The target is a winged helix-turn-helix transcriptional regulator from Phenylobacterium conjunctum.

Target sequence: MVITMDEQEISLSSTAAFLCASLAEGSRVLGVDPVSTLIILSAMQETDARPRSASALSRQLGLARETARRRVQDLRKAGFLAPPSSDEDGLELIERAEIAALSVMLADLAIQHARTFDGGRPVVDGPAQDTSF

Starting antibody Fv, numbered sequentially along each chain: VH: DVQLQESGPSLVKPSQTLSLTCSVTGDSVTNGWWSWIRKFPGNRLEYMGYVSKKGKTVYNPSLKSRISITRDTSKNQYYLDLNSVTTEDTATYYCANLLKFYWGQGTLVTVSA VL: DIVLTQSPATLSVTPGNSVSLSCRASQSVKAIFHWYQQKSHESPRLLIKYADTLASGIPSRFSGSGSGTDFTLSINSVETEDFGMYFCQQFKSDLLTFGGGTKLEIK

The two are predicted to dock like this:
Amino acid sequence: MVITMDEQEISLSSTAAFLCASLAEGSRVLGVDPVSTLIILSAMQETDARPRSASALSRQLGLARETARRRVQDLRKAGFLAPPSSDEDGLELIERAEIAALSVMLADLAIQHARTFDGGRPVVDGPAQDTSF
Amino acid sequence: DVQLQESGPSLVKPSQTLSLTCSVTGDSVTNGWWSWIRKFPGNRLEYMGYVSKKGKTVYNPSLKSRISITRDTSKNQYYLDLNSVTTEDTATYYCANLLKFYWGQGTLVTVSA
Amino acid sequence: DIVLTQSPATLSVTPGNSVSLSCRASQSVKAIFHWYQQKSHESPRLLIKYADTLASGIPSRFSGSGSGTDFTLSINSVETEDFGMYFCQQFKSDLLTFGGGTKLEIK
């Protein structure tokens, strides 16, 4: 897909806003810092890209290996991640209402972000937007 | 659009079990976080409990020996059973999803001899 | 349990004036804190989500503020359609509670 310079600026602005809102509001809902929110988001992935270890998480998020290890331990203590099993050092989320609320919030943000595009092109004449989350 | 609709008896005798059904359209009961709330005369709201996506139930401690929330995925419904009711259980009962902010219209249940 | 105490219990106001409704938590709560309106014979209607975010379709005369233990719902220039009950709600660690409500009535 080839887009104009104005469309590139709108796409970047809309995408940056979506990423910022997702991280900021997600951190508020979860009651944790943004790094911890990124770790929880990584563990929410339902694809082969989902990290299965602190080392994989470190590579995916660009965290120092010791930082990833310590943050995973902190999230286990806080009741967001399950303890590791004997067979793997997995990153399994514990079922919590805060994570479900995050999922609902992210779905709403993604829909709002998608509405800034039509057929893969950003909407240049910007309609009025409902930004409530 | 998601709609929640309560159904069940409007009158229940003391010591009986109050049983209500919530019929859900536009969403699946398997998505979880489906709850029951009641409003007493005098406008006080009480959260009763919920069922999570994985089927975990969490109940208000004041009700935990009397309450059961279950679901039926084939009918896309979830249920409230409240045992051993007294006149103090007279209220308007709502089914709701408080994470998605969906509410049913409410159904008044009177507990009277 | 986290107790939410709403004050005042009843608030009489002349349309056009502004009001503030208080909700105080017995211990600190996180951002899963919401405000609802309920009119007679209706289901609760979401007004403010996550303490300060206006819900879709709610007029901008409604606003929410606060954190921790003290939360405020403000209504600027009350209209006749605003009369009814107002409830706060919190959810923390599987504990969901409602406030006792504030009745907003015409003076």

All structures and changes in binding described here are computational predictions, not laboratory measurements.

The first mutant carries VH K100R, at a CDR-H3 lysine that rests against target V104. Following this substitution, the complex is predicted to be about equally stable. The arginine also lies against V104, suggesting that either long side chain can supply this nonpolar contact. The starting design remains the running best.

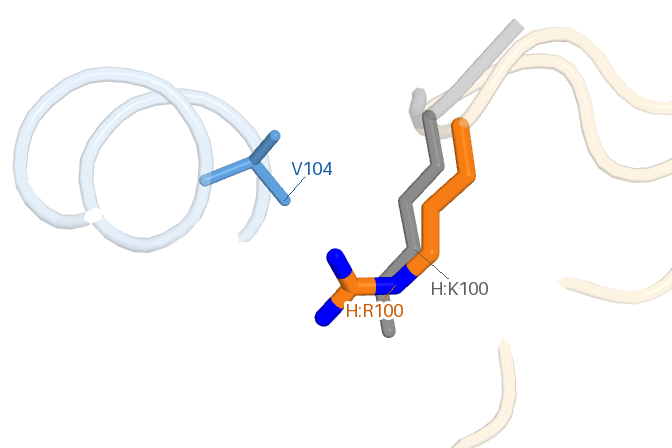
VH K100R beside target V104, with the old side chain in gray, the new one in orange and the target in blue. In every panel, a dashed line is a polar contact in that particular model; only those that persist from model to model count as bonds in the text.

The next mutant combines VL D52N in CDR-L2 with VL S93D in CDR-L3. VL D52 forms a salt bridge with target R28, and the backbone of VL S93 hydrogen-bonds to target E98. With both substitutions, the binder is expected to bind more readily, and this mutant becomes the running best. VL N52 holds R28 through a hydrogen bond, while VL D93 gains a salt bridge to target R96. That ion pair may outweigh the aspartate's proximity to the like-charged E98, although neither substitution is tested alone.

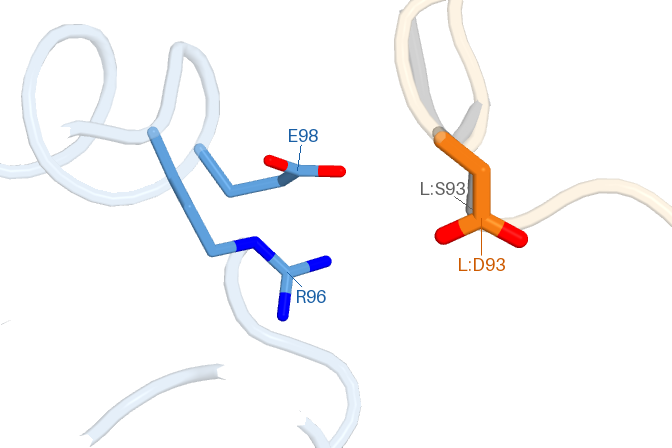
VL S93D with target R96 and E98.

VH L99V is paired with VL L54N. VH L99 contacts target A100 and A101, whereas VL L54 only grazes target S132. Incorporating the pair leaves predicted affinity about the same, and neither is kept. The valine contacts A100 and V104, and the asparagine has no lasting partner. One small hydrophobic contact appears to replace another along the target helix.

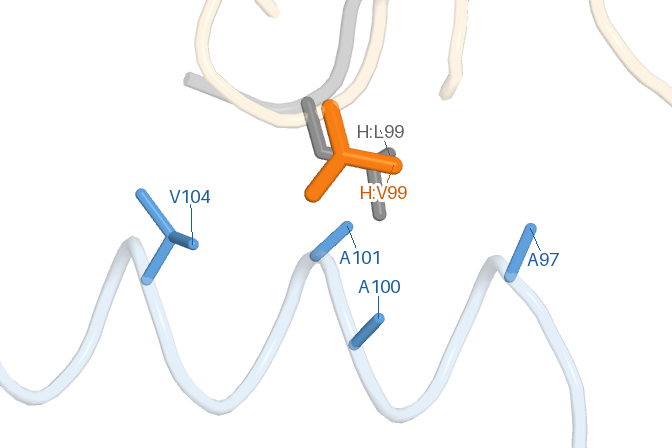
VH L99V with target A97, A100, A101 and V104.

Another mutant joins VL I32L to the reversion VL N52D. The CDR-L1 isoleucine sits against target V29 and E98, and the asparagine hydrogen-bonds to target R28. Following these substitutions, the modelled complex is about as stable as the running best, which stands. The leucine meets target A97, E98 and A101, and the R28 salt bridge returns, while VH L99 loses A101. The substitutions may each be neutral, or their effects may cancel.

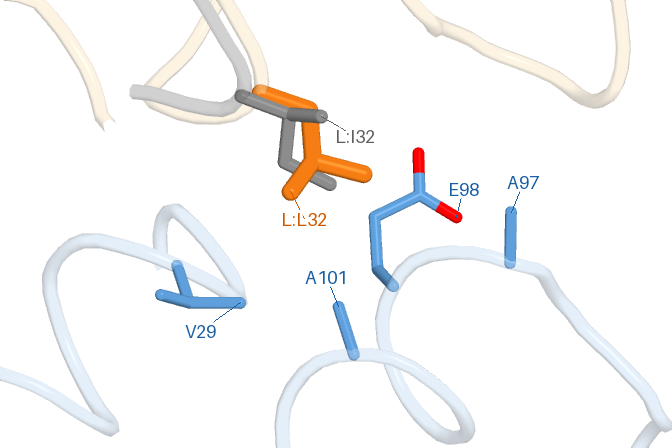
VL I32L with target V29, A97, E98 and A101.

VH G32D and VL I32Q replace a CDR-H1 glycine with no persistent target contact and the isoleucine beside target V29 and E98. This binder is predicted to bind less readily, and both substitutions are dropped. VH D32 only brushes target V104. VL Q32 contacts target G31 and hydrogen-bonds to E98 and the backbones of V29 and L30. Other contacts rearrange, with losses that include the salt bridge between VL K49 and target D108. The new hydrogen bonds may not repay the cost of burying a polar amide, but the aspartate could also be responsible.

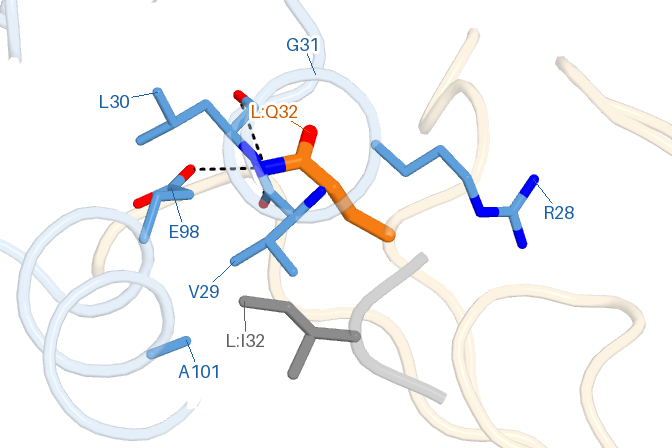
VL I32Q with target R28, V29, L30, G31, E98 and A101.

VH K100R is now made in the running best, where the lysine makes only marginal contact with target V104. Incorporating it has essentially no effect on computed affinity, and it is not retained. The arginine lies more fully against V104, but that contact apparently contributes little.

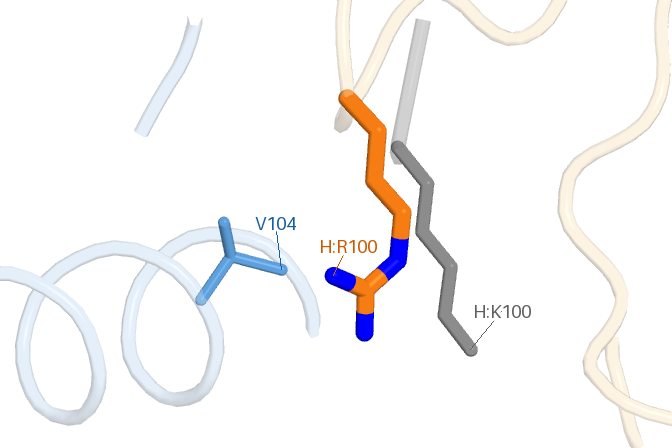
VH K100R with target V104.

VH K100R is then combined with VL K30H. The VH lysine skims target V104, and the VL lysine, in CDR-L1, skims target L30 and G31. Following both substitutions, the complex is predicted to be more stable, and the pair is carried forward in a new running best. VH R100 contacts V104, and VL H30 settles against G31. VL A31 gains a hydrogen bond between its backbone and that of target R28, and the VL D93 backbone bonds to target E98. Because the arginine alone changes little, the histidine probably supplies the gain, perhaps because its compact ring fits against the glycine better than a flexible lysine does.

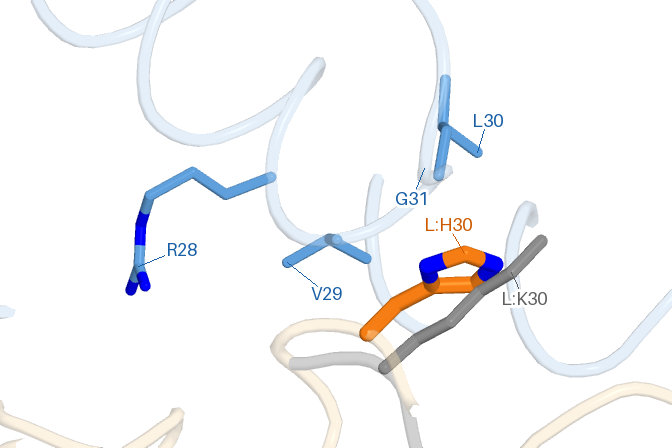
VL K30H with target R28, V29, L30 and G31.

VL F91Q and VL D94M both alter CDR-L3, where the phenylalanine lies across target A97 and E98 and the aspartate just reaches E98. The resulting binder is expected to bind far less readily, so the running best is unchanged. VL Q91 scarcely reaches A97, and VL M94 only grazes target E95. The binder shifts on the target, and VH K53 and VH K54 lose their backbone hydrogen bonds to E95. Losing a hydrophobic support over A97 plausibly unsettles the interface, although the methionine's share cannot be separated.

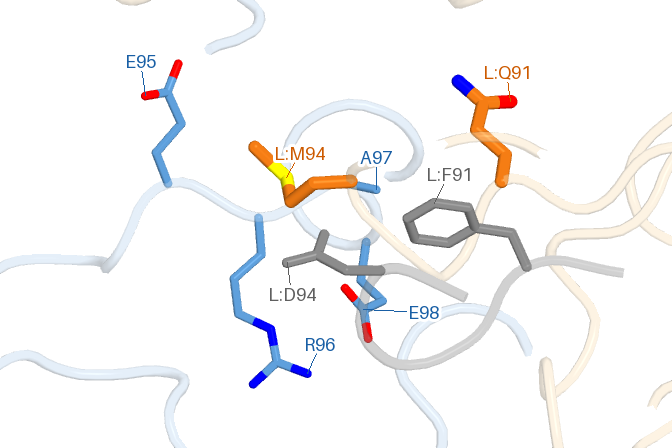
VL F91Q and VL D94M with target E95, R96, A97 and E98.

VL N52R is tested with VL D93E. In the running best, the asparagine lightly touches target R28, while the aspartate pairs with target R96 and bonds through its backbone to E98. Incorporating these substitutions does not appreciably alter predicted affinity, and neither is kept. VL R52 lies against R28 despite their shared charge. VL E93 keeps the backbone bond but loses both the R96 salt bridge and the close approach to the charge of E98. Favorable and unfavorable changes may balance at each site.

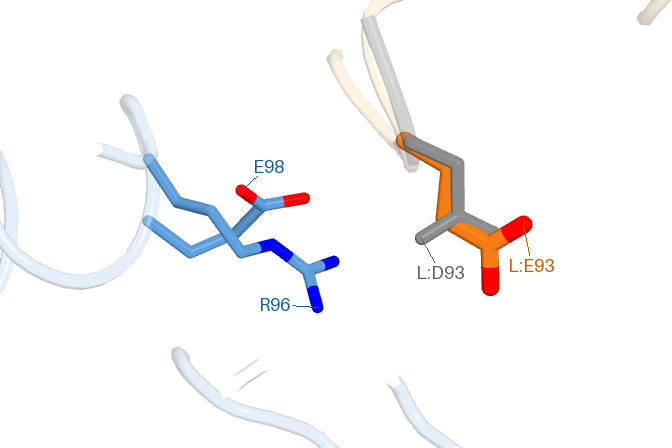
VL D93E with target R96 and E98.

VL F91M and VL D94E again replace the ring over target A97 and E98 and the aspartate at the edge of E98. Following this pair, the computed stability of the complex is about the same, and the running best stands. The methionine preserves both of the ring's contacts. The glutamate contacts target R96 and hydrogen-bonds to the A97 backbone, while its own backbone bonds to E98, whose like charge lies close. Compared with the glutamine and methionine pair, this suggests that keeping VL 91 nonpolar, VL 94 acidic, or both preserves the interface.

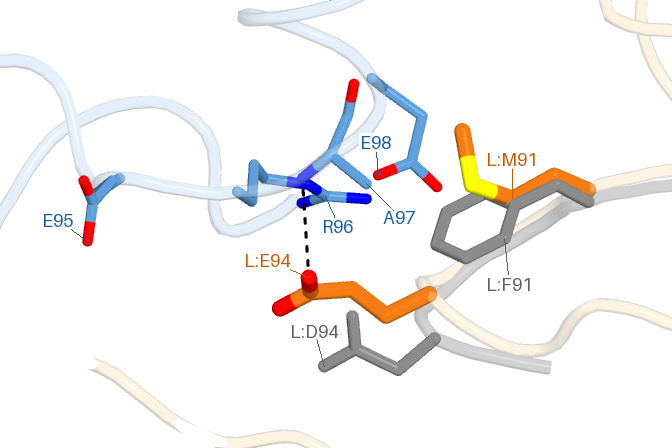
VL F91M and VL D94E with target E95, R96, A97 and E98.

VL I32L is next made alone, at the isoleucine that contacts target V29 and E98. The binder is now predicted to bind more readily and becomes the running best. The leucine keeps both partners, while VL H30 gains target L30 and the backbone hydrogen bond of VL A31 moves from target R28 to V29. VH S52 also fits more closely against target E95, though VL F91 loses E98. Leucine's different branching may let CDR-L1 sit more snugly. Its earlier neutral result could reflect either the accompanying VL N52D or the different background.

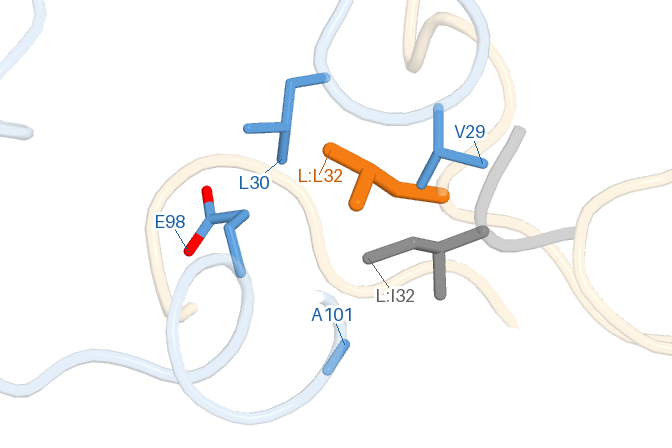
VL I32L with target V29, L30, E98 and A101.

VH G32M and VH L99I replace the glycine that lacks a steady partner and the leucine on target A100 and A101. Incorporating them leaves modelled affinity much as it is, and they are not carried forward. The methionine finds no stable contact, and the isoleucine adds target V104 to the two alanines. This patch seems to accept several aliphatic shapes about equally.

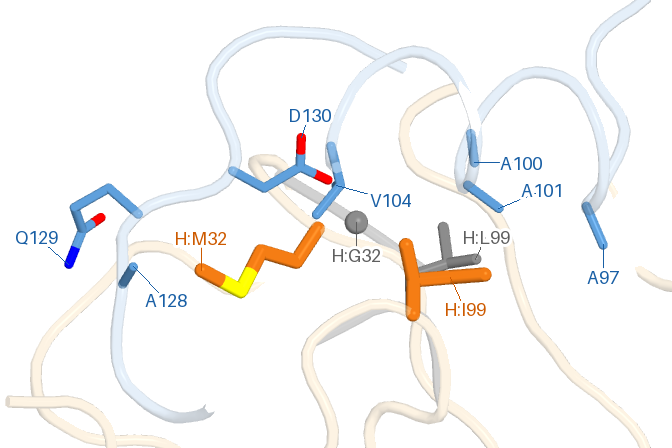
VH L99I and VH G32M with target residues including A97, A100, A101 and V104.

VH S52K is combined with VH Y102D. The CDR-H2 serine touches and hydrogen-bonds to target E95, whereas the CDR-H3 tyrosine has no consistent target contact. The binder is expected to bind much as before, leaving the running best in place. The lysine lies against E95 and bonds to its backbone, while VH K56 loses its own bond to that backbone, and the aspartate remains unengaged. With no new salt bridge, this may amount to an exchange of hydrogen bond donors.

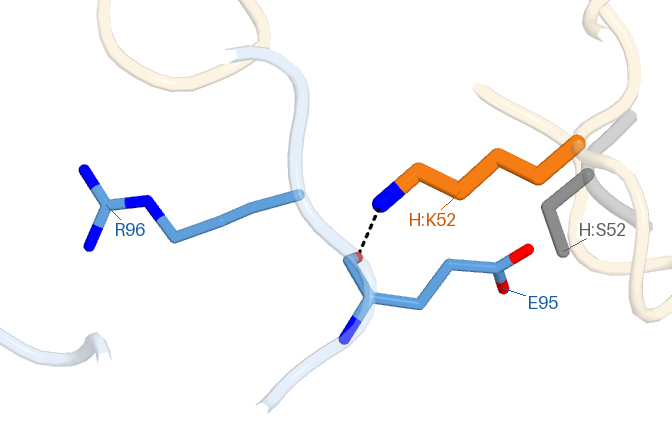
VH S52K with target E95 and R96.

VL F91L replaces a ring that now covers target A97 and A101. Following this substitution, the complex is predicted to be about equally stable, and the phenylalanine is kept. The leucine retains A97 but not A101, and VL A31 loses its backbone bond to target V29. Nonpolar cover of A97 therefore seems to matter more than aromaticity.

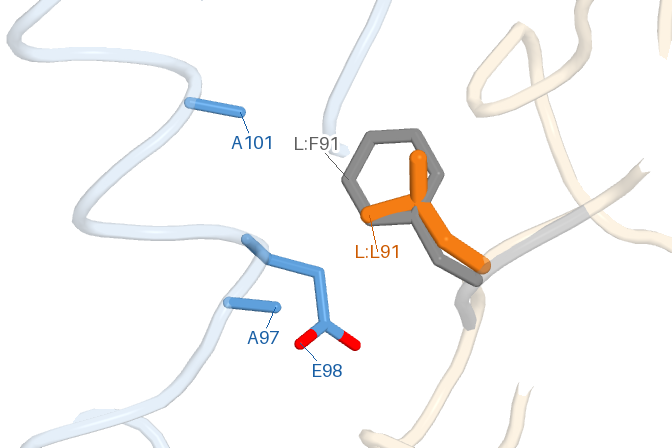
VL F91L with target A97, E98 and A101.

The best design overall carries VH K100R together with VL K30H, I32L, D52N and S93D, and it is predicted to bind far better than the starting Fv.

Final sequence: VH: DVQLQESGPSLVKPSQTLSLTCSVTGDSVTNGWWSWIRKFPGNRLEYMGYVSKKGKTVYNPSLKSRISITRDTSKNQYYLDLNSVTTEDTATYYCANLLRFYWGQGTLVTVSA VL: DIVLTQSPATLSVTPGNSVSLSCRASQSVHALFHWYQQKSHESPRLLIKYANTLASGIPSRFSGSGSGTDFTLSINSVETEDFGMYFCQQFKDDLLTFGGGTKLEIK

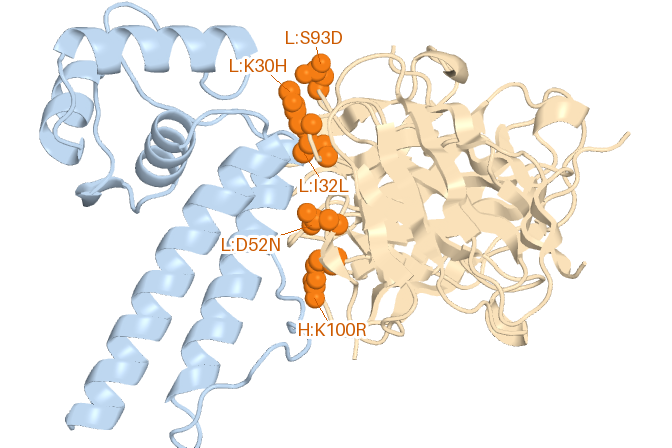
The final complex, with the target in pale blue, the binder in pale orange and the side chains that differ from the start as orange spheres.

The predictions favor a binder that engages two stretches of this target, R28 to G31 and E95 to D108. Against the first, they favor histidine over lysine at VL 30 and leucine over isoleucine at VL 32, with VL A31 bonding backbone to backbone. VL Y50 spans both stretches by contacting target V29, A101 and M105, though it is never varied. The small nonpolar residues of the target helix suit hydrophobic partners: phenylalanine, leucine or methionine at VL 91 over A97, and leucine, isoleucine or valine at VH 99 over A100.

Around this core, the favored design places polar groups against the target's charges. VL N52 meets R28 and VL D93 meets R96, two substitutions favored as a pair. VL D94 bonds to A97 and E98, VL K49 pairs with D108, and VH S52, K54 and K56 hydrogen-bond to E95. The changes tried at VH 52, 99, 100 and 102 offer no evident gain. The predictions disfavor glutamine in place of the hydrophobic residues at VL 32 and especially VL 91, although each is seen only with a second substitution, VH G32D or VL D94M respectively, that may share the blame.